# Reshaping a nanobody interface on a Planctomycetota GBBH-like domain

The target is a gamma-butyrobetaine hydroxylase-like N-terminal domain-containing protein from Planctomycetota. All the structures and binding outcomes below are computed, not measured, and would need experimental confirmation. Residues are numbered sequentially along each chain.

Target sequence: MPTADPTDIFEASPSELGITWKDGHRSVYSLHHLRISCPCATCNDLRGKYGPLVINRDTIRLKGVEPTGRYALQLLWNDGHQTGIYAWEFLREICSCPECAKKGAAKS

Starting nanobody sequence: QVQLQESGGGLVQPGGSLRLSCAASGSSSSLLRVGWYRQPPGKQREWVATIKLFGTTEYADSVKGRFAISRDNAKNTVYLQMNDLKPEDTAVYYCNAERLGGNSWGQGTQVTVSS

A model of the two together, with the target as the first chain:
């Protein structure tokens, strides 16, 4: 899709996933940030009932990533969680770089 | 663990063509980047070409315009089409696949360009 069209995925560090986008933007996500942001139904339900997810930031790691069609990325976690399908638009939205965090402060 | 197996090497005359294959098996997770490297006789291994997850390619200057890297994600296979081969392309060709937590190497396939 136009503004959230990935061109590459890479390991930015042992605890960070990187994505480059067609518009030249580069996102780096901590694995903890990605895991607590999981959009699957189970995680949404838990957040609704109990508030923010509690995930150990020192131990959470990805086992793998799998593109899902042309619209999303499935993340496979070392805690066994694999139901999260992260739309590219969602990933762009949750980018925490200084530029994106500045724009996102008005919403959340 | 992902396991890589190269094939398609052989003896070819200058100006000829070969197509190398690198087949991945094992892990179900997608490979992030796959590259071809070569080790000429008596020399260190050198980078040849890379293909990224979404199809973007890069080439060493010495092979631009002659070699083409491609991938077929359904078959979990990466190819190197080598055209207009020259004696200096003689080498053992290795594939390398980047995945989270490390890289995997194949065992290599010999390409010999000789009249």
């Amino acid at each position: 899709m136009p503004t959230a069209d990935p061109t590459d995925i890479f390991e930015a560090s042992p605890s960070e996933l990187g994505i480059t986008w067609k518009d030249g933007h580069r996102s780096v996500y901590s694995l903890h940030h990605l895991r607590i942001s999981c959009p699957c139904a189970t995680c949404n339900d838990l957040r609704g009932k109990y508030g923010p997810l509690v995930i150990n930031r020192d131990t959470i790691r990805l086992k793998g990533v799998e593109p899902t069609g042309r619209y999303a990325l499935q993340l496979l976690w070392n805690d066994g969680h694999q139901t999260g399908i992260y739309a590219w638009e969602f990933l762009r939205e949750i980018c925490s770089c200084p530029e994106c965090a500045k724009k996102g402060a008005a919403k959340s | 663990q992902v396991q890589l197996q190269e094939s398609g090497g052989g003896l070819v005359q200058p100006g000829g063509s070969l197509r190398l294959s690198c087949a991945a098996s094992g892990s179900s997770s997608s490979l992030l980047r796959v590259g071809w490297y070569r080790q000429p006789p008596g020399k260190q291994r050198e980078w040849v070409a890379t293909i990224k997850l979404f199809g973007t390619t890069e080439y060493a200057d010495s092979v631009k315009g002659r070699f083409a890297i491609s991938r077929d994600n359904a078959k979990n296979t990466v190819y190197l089409q080598m055209n207009d081969l020259k004696p200096e392309d003689t080498a053992v060709y290795y594939c390398n696949a980047e995945r989270l937590g490390g890289n995997s190497w194949g065992q290599g396939t010999q390409v010999t360009v000789s009249s």

## CDR2 and CDR3 beside D8 and L62

The first design carried the mutation K52→N in CDR2, and its predicted affinity rose. In the starting nanobody, K52 formed a salt bridge with the target's D8, on a strand. N52 gave up that charge pairing but hydrogen-bonded to D8 and also to the backbone of the target's T7. The binder's R33 still supplied a positive charge to D8, so a neutral, polar side chain that reached two neighbors was probably the better complement. This design became the parent sequence.

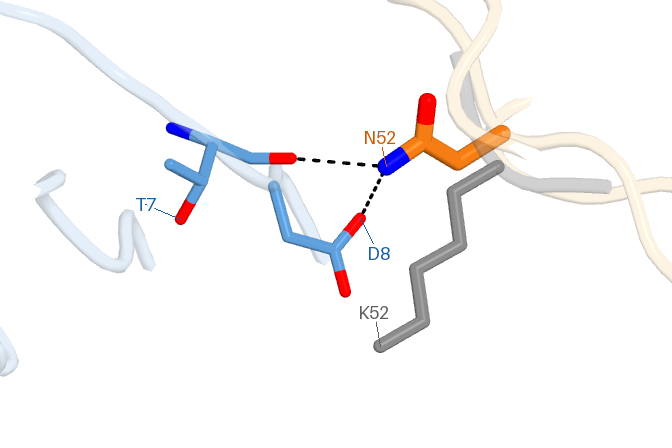
K52→N in CDR2, with the old side chain gray, the new one orange and target residues T7 and D8 blue. Here and below, any dashes link polar atoms that lie close in one sampled model; the text goes by what most predictions agree on, which may be fewer bonds.

The next design changed CDR3 through L100→D and was predicted to bind more weakly. L100 had rested against the target's L62 and G64. D100 lost both contacts and made only a slight one with the target's E11. An acidic side chain beside another acid, in place of a greasy one beside leucine, likely explains the loss. The parent sequence stayed as it was.

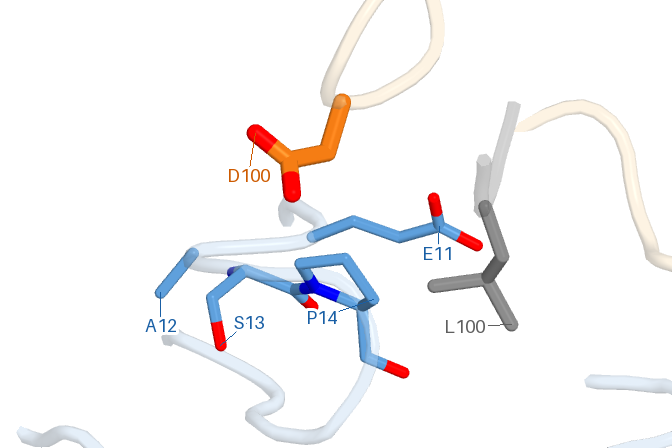
L100→D in CDR3, with the old binder laid onto the new pose and target residues E11, A12, S13 and P14 shown.

## CDR1 and CDR2 around F10, I9 and K63

Two mutations came together in the next design, L32→Y in CDR1 and G102→F in CDR3, and the combination was computed to be strongly unfavorable. In the parent sequence, L32 lay against the target's F10, while G102 made only slight contact with E11. The model gave no reliable placement for the double mutant, so its new contacts cannot be read. Both replacements are bulkier, and crowding is a plausible cause, but neither mutation can be blamed separately. The parent sequence was kept.

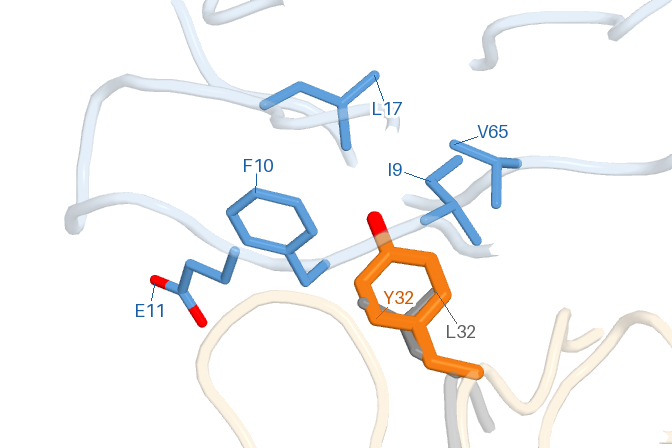
L32→Y in CDR1, shown with target residues I9, F10, E11, L17 and V65.

L53→R, in CDR2, brought a large predicted loss. L53 had sat against the target's I9 and P67, two nonpolar residues. No trustworthy pose emerged with R53, so what the arginine would touch is unknown. Placing a long, charged side chain where leucine had met a nonpolar surface probably carried a heavy cost. The parent sequence did not change.

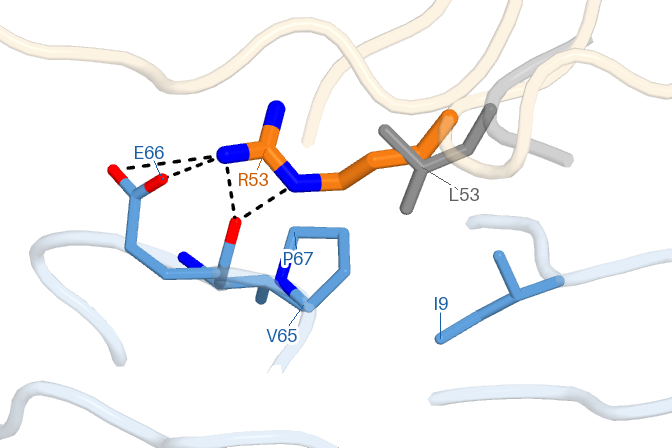
L53→R in CDR2, shown with target residues I9, V65, E66 and P67.

The following design paired L32→A in CDR1 with F54→I in CDR2, and it was predicted to bind far worse. L32 had covered the target's F10. F54 had the broadest set of contacts in CDR2, reaching P6, T7, D8, I9 and the helical residue W88. The model could not place this variant dependably either. Both mutations removed nonpolar bulk, and F54→I also removed an aromatic ring, which may account for the drop, though the two effects cannot be separated. The same parent sequence went forward.

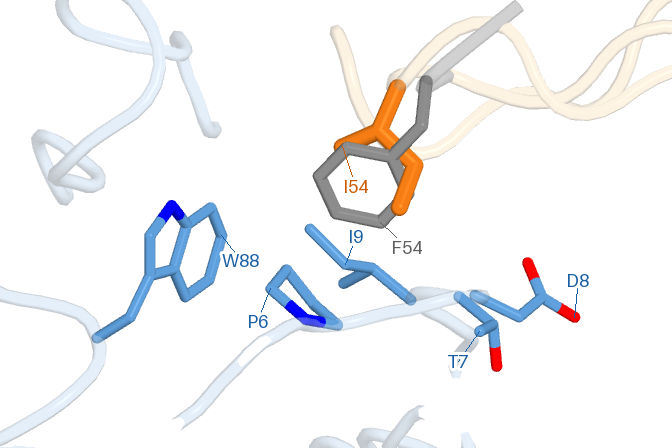
F54→I in CDR2, shown with target residues P6, T7, D8, I9 and W88.

With S29→I in CDR1, predicted affinity fell sharply. S29 had made only a light contact with the target's K63, and the mutant had no dependable pose to compare. The small contact does not explain so large an effect by itself. One possibility is that a bulky, nonpolar side chain was poorly suited to a place beside a charged lysine. The parent sequence remained unchanged.

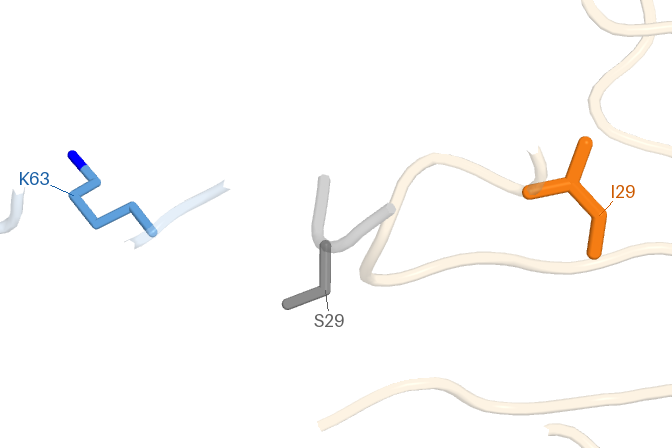
S29→I in CDR1, laid onto the earlier design's pose, with target residue K63 shown.

## CDR3 along L62 to V65, and CDR2 along T7 to P67

L100→I, in CDR3, was computed to be highly favorable. L100 had touched the target's L62 and G64; I100 covered those two and also E11, K63 and V65. Elsewhere in the binder, S30 regained backbone hydrogen bonds to the target's V65 and E66. Leucine and isoleucine are equally greasy and have the same number of atoms, so the gain probably reflects side-chain shape. I100 was carried into the new parent sequence.

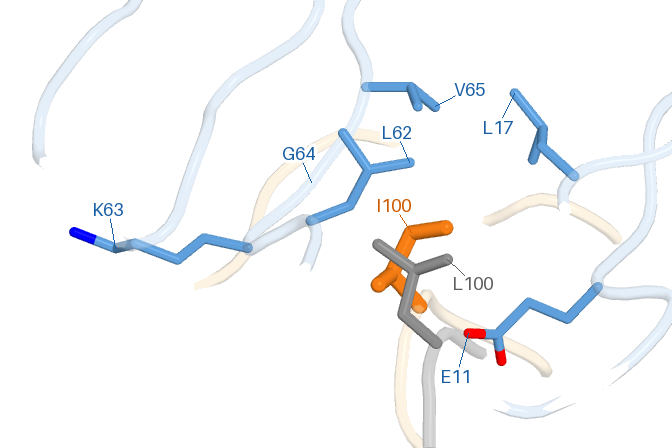
L100→I in CDR3, shown with target residues E11, L17, L62, K63, G64 and V65.

Two neighboring CDR2 positions changed next, through N52→L and L53→E, and the design was predicted to bind much more weakly. N52 had hydrogen-bonded to D8 and to the backbone of T7 on the target, while L53 had rested on I9 and P67. The model offered no reliable pose for the pair. The mutations put a greasy side chain at the polar site and a charged one at the nonpolar site, a likely double mismatch, although their shares cannot be told apart. The parent sequence held.

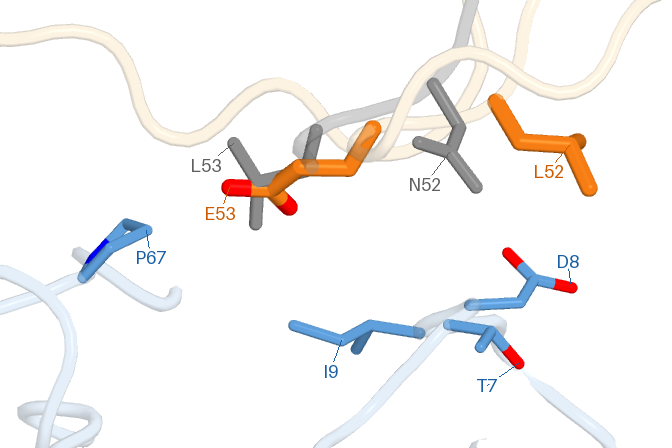
N52→L and L53→E in CDR2, shown with target residues T7, D8, I9 and P67.

The next design combined L53→I with T56→I, both in CDR2, and was predicted to bind better. I53 kept the contacts of L53 with the target's I9 and P67. At position 56, threonine had made only slight contact with T7, whereas I56 lay firmly against it. The added nonpolar surface of I56 may have helped, but the mutations were made together and the credit cannot be assigned. Both entered the new parent sequence.

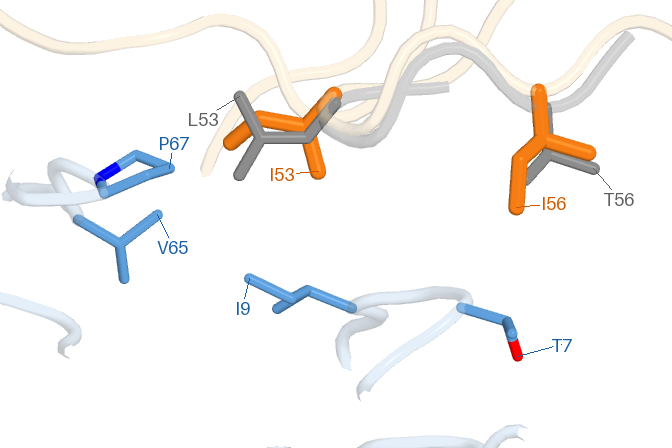
L53→I and T56→I in CDR2, shown with target residues T7, I9, V65 and P67.

I100→T, back in CDR3, produced a predicted loss. I100 had covered E11, L62, K63, G64 and V65 on the target; T100 kept only L62. Threonine is branched like isoleucine but smaller and more polar, so shape alone was apparently not enough, and nonpolar bulk seems to matter here too. The parent sequence kept I100.

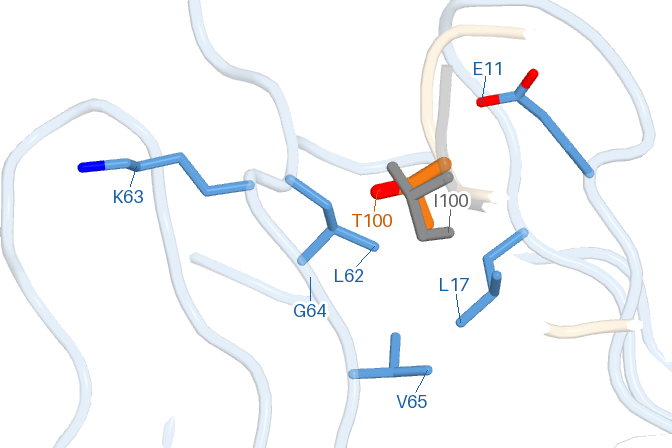
I100→T in CDR3, shown with target residues E11, L17, L62, K63, G64 and V65.

## CDR1 near D8, F10 and E66

Two CDR1 mutations, S29→A and R33→Y, were combined next, and the result was predicted to bind far more weakly. S29 had rested against the target's G64 and E66, and A29 touched that area only lightly. R33 had formed a salt bridge with D8, while Y33 held no lasting contact with the target. The whole binding pose also shifted. Losing the positive charge opposite D8 is a likely contributor, but the part played by S29→A remains open. The parent sequence was retained.

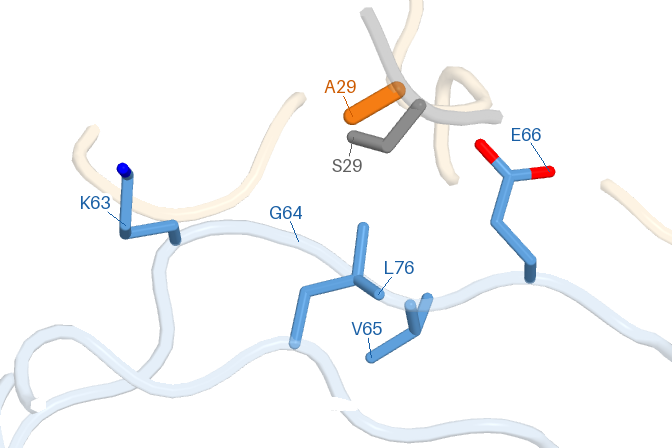
S29→A in CDR1, shown with target residues K63, G64, V65, E66 and L76.

L32→W in CDR1 came with G102→D in CDR3, and this pair was computed to be strongly unfavorable. W32 actually reached more of the target than L32 had, adding F10, E11, L17 and V65 to I9. Meanwhile S29 lost its contact with G64, S30 its backbone pairing with V65, and I100 its contact with K63. D102 found no stable partner. The large tryptophan may have displaced its neighbors, and D102 may have been repelled by nearby E11; the data do not separate these. The parent sequence stood.

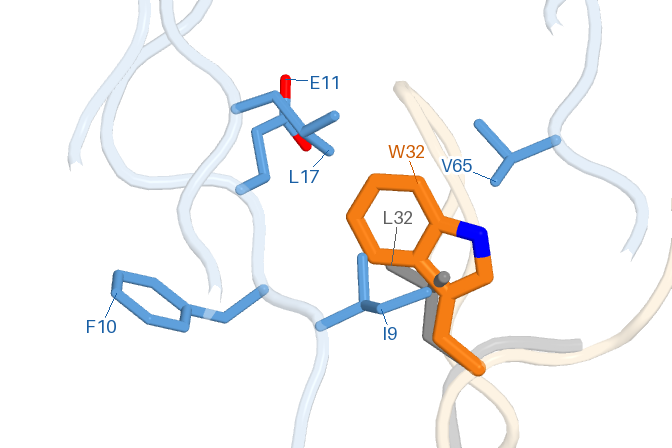
L32→W in CDR1, shown with target residues I9, F10, E11, L17 and V65.

R33→E, tested alone, was predicted to bind worse. The salt bridge between R33 and the target's D8 disappeared, and E33 had no steady contact in its place, although L32 moved onto F10. Swapping a positive charge for a negative one opposite an aspartate would be expected to cause repulsion. R33 stayed in the parent sequence.

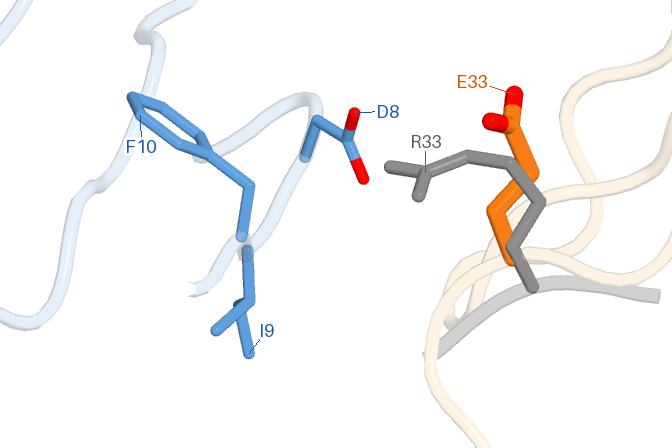
R33→E in CDR1, shown with target residues D8, I9 and F10.

## CDR2 at I9 and P67, and the edge of CDR1

I53→P, in CDR2, led to a large predicted loss. I53 had rested on the target's I9 and P67, but P53 only grazed I9 and D8. Changes spread to the neighbors: N52 lost its hydrogen bond to D8, and S30 lost its backbone pairing with V65. Proline is smaller and more rigid than isoleucine, which probably left the nonpolar surface poorly covered. The parent sequence was not altered.

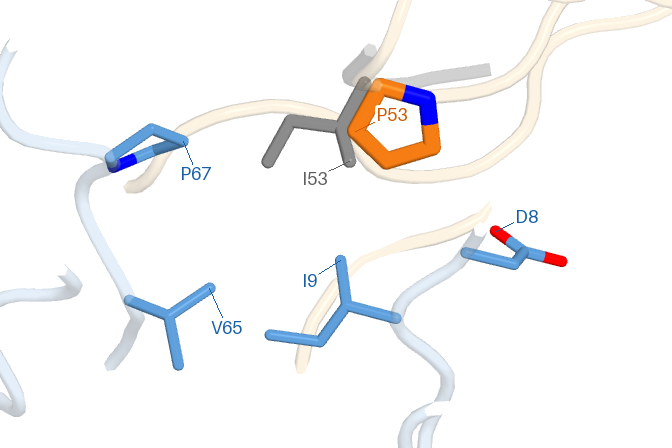
I53→P in CDR2, shown with target residues D8, I9, V65 and P67.

For S28→K, at the edge of CDR1, predicted affinity was essentially unchanged. Both S28 and K28 made only slight contact with the target's E66. Opposite charges might have been expected to help, but the lysine apparently did not come close enough to form a firm interaction. With no gain, the parent sequence kept S28.

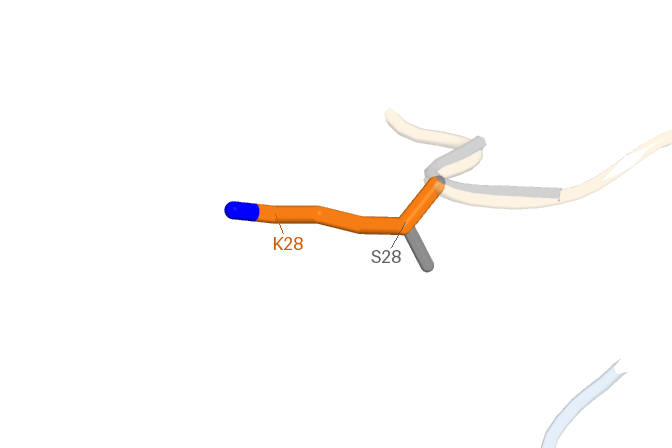
S28→K in CDR1, where no target residue lies close enough to be drawn.

The next design joined I53→L in CDR2 to I100→L in CDR3, and it was predicted to bind far worse. L53 still rested on the target's I9 and P67. L100, however, contacted only L62 and G64, losing E11, K63 and V65. The narrower reach at position 100 is the clearer explanation and agrees with the earlier L100→I result, though a contribution from position 53 cannot be excluded. The parent sequence again held.

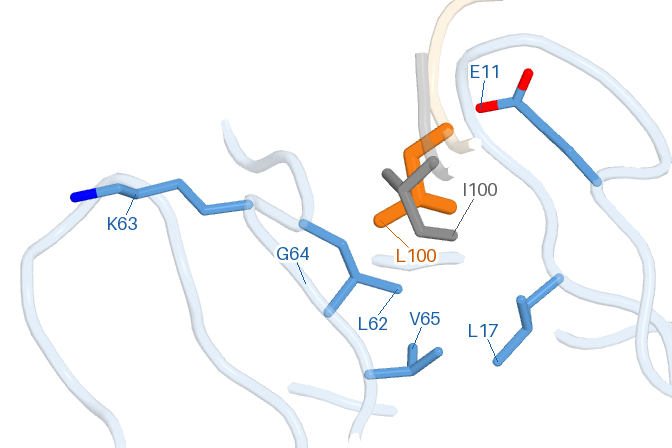
I100→L in CDR3, shown with target residues E11, L17, L62, K63, G64 and V65.

## The complete interface

The best design overall was therefore the one that added L53→I and T56→I to K52→N and L100→I. Its predicted affinity was far higher than that of the starting nanobody, and its modelled interface was confident.

Final nanobody sequence: QVQLQESGGGLVQPGGSLRLSCAASGSSSSLLRVGWYRQPPGKQREWVATINIFGITEYADSVKGRFAISRDNAKNTVYLQMNDLKPEDTAVYYCNAERIGGNSWGQGTQVTVSS

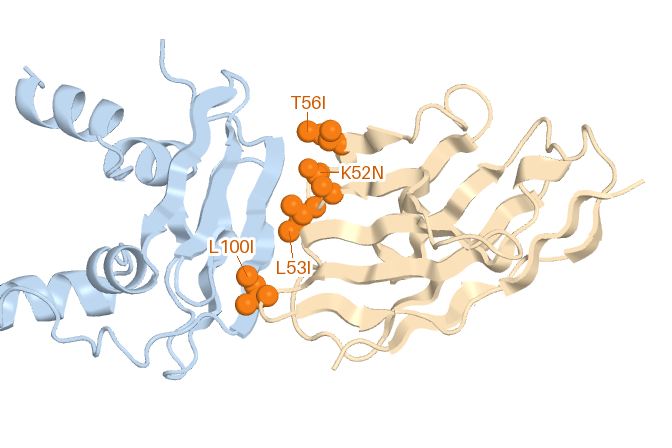
The whole final complex, with the target pale blue, the binder pale orange and the side chains that differ from the start as orange spheres.

## What this target wants from a binder

The predictions favor a binder that covers the target's nonpolar patches and answers D8 with polar or positive groups. At position 100, a nonpolar, branched side chain was favored: isoleucine surpassed leucine, while threonine and aspartate lost ground. Position 53 favored a nonpolar side chain against I9 and P67, with proline and arginine both costly; whether isoleucine improves on leucine there is unresolved.

Near D8, the predictions favor arginine at 33 and asparagine at 52. Glutamate at 33 was unfavorable, and leucine at 52 failed alongside another mutation. Isoleucine at 56 arrived in a favorable pair, so its own value is uncertain.

Leucine at 32 and phenylalanine at 54 are best kept, as is glycine at 102, but their replacements were tested only in combinations. Serine at 29 looks sensitive, since isoleucine alone was strongly unfavorable. Position 28 seems tolerant, at least of lysine. Above all, the predictions advise against charge on the nonpolar patches, acids near D8 or E11, and judging a mutation by its number of contacts alone.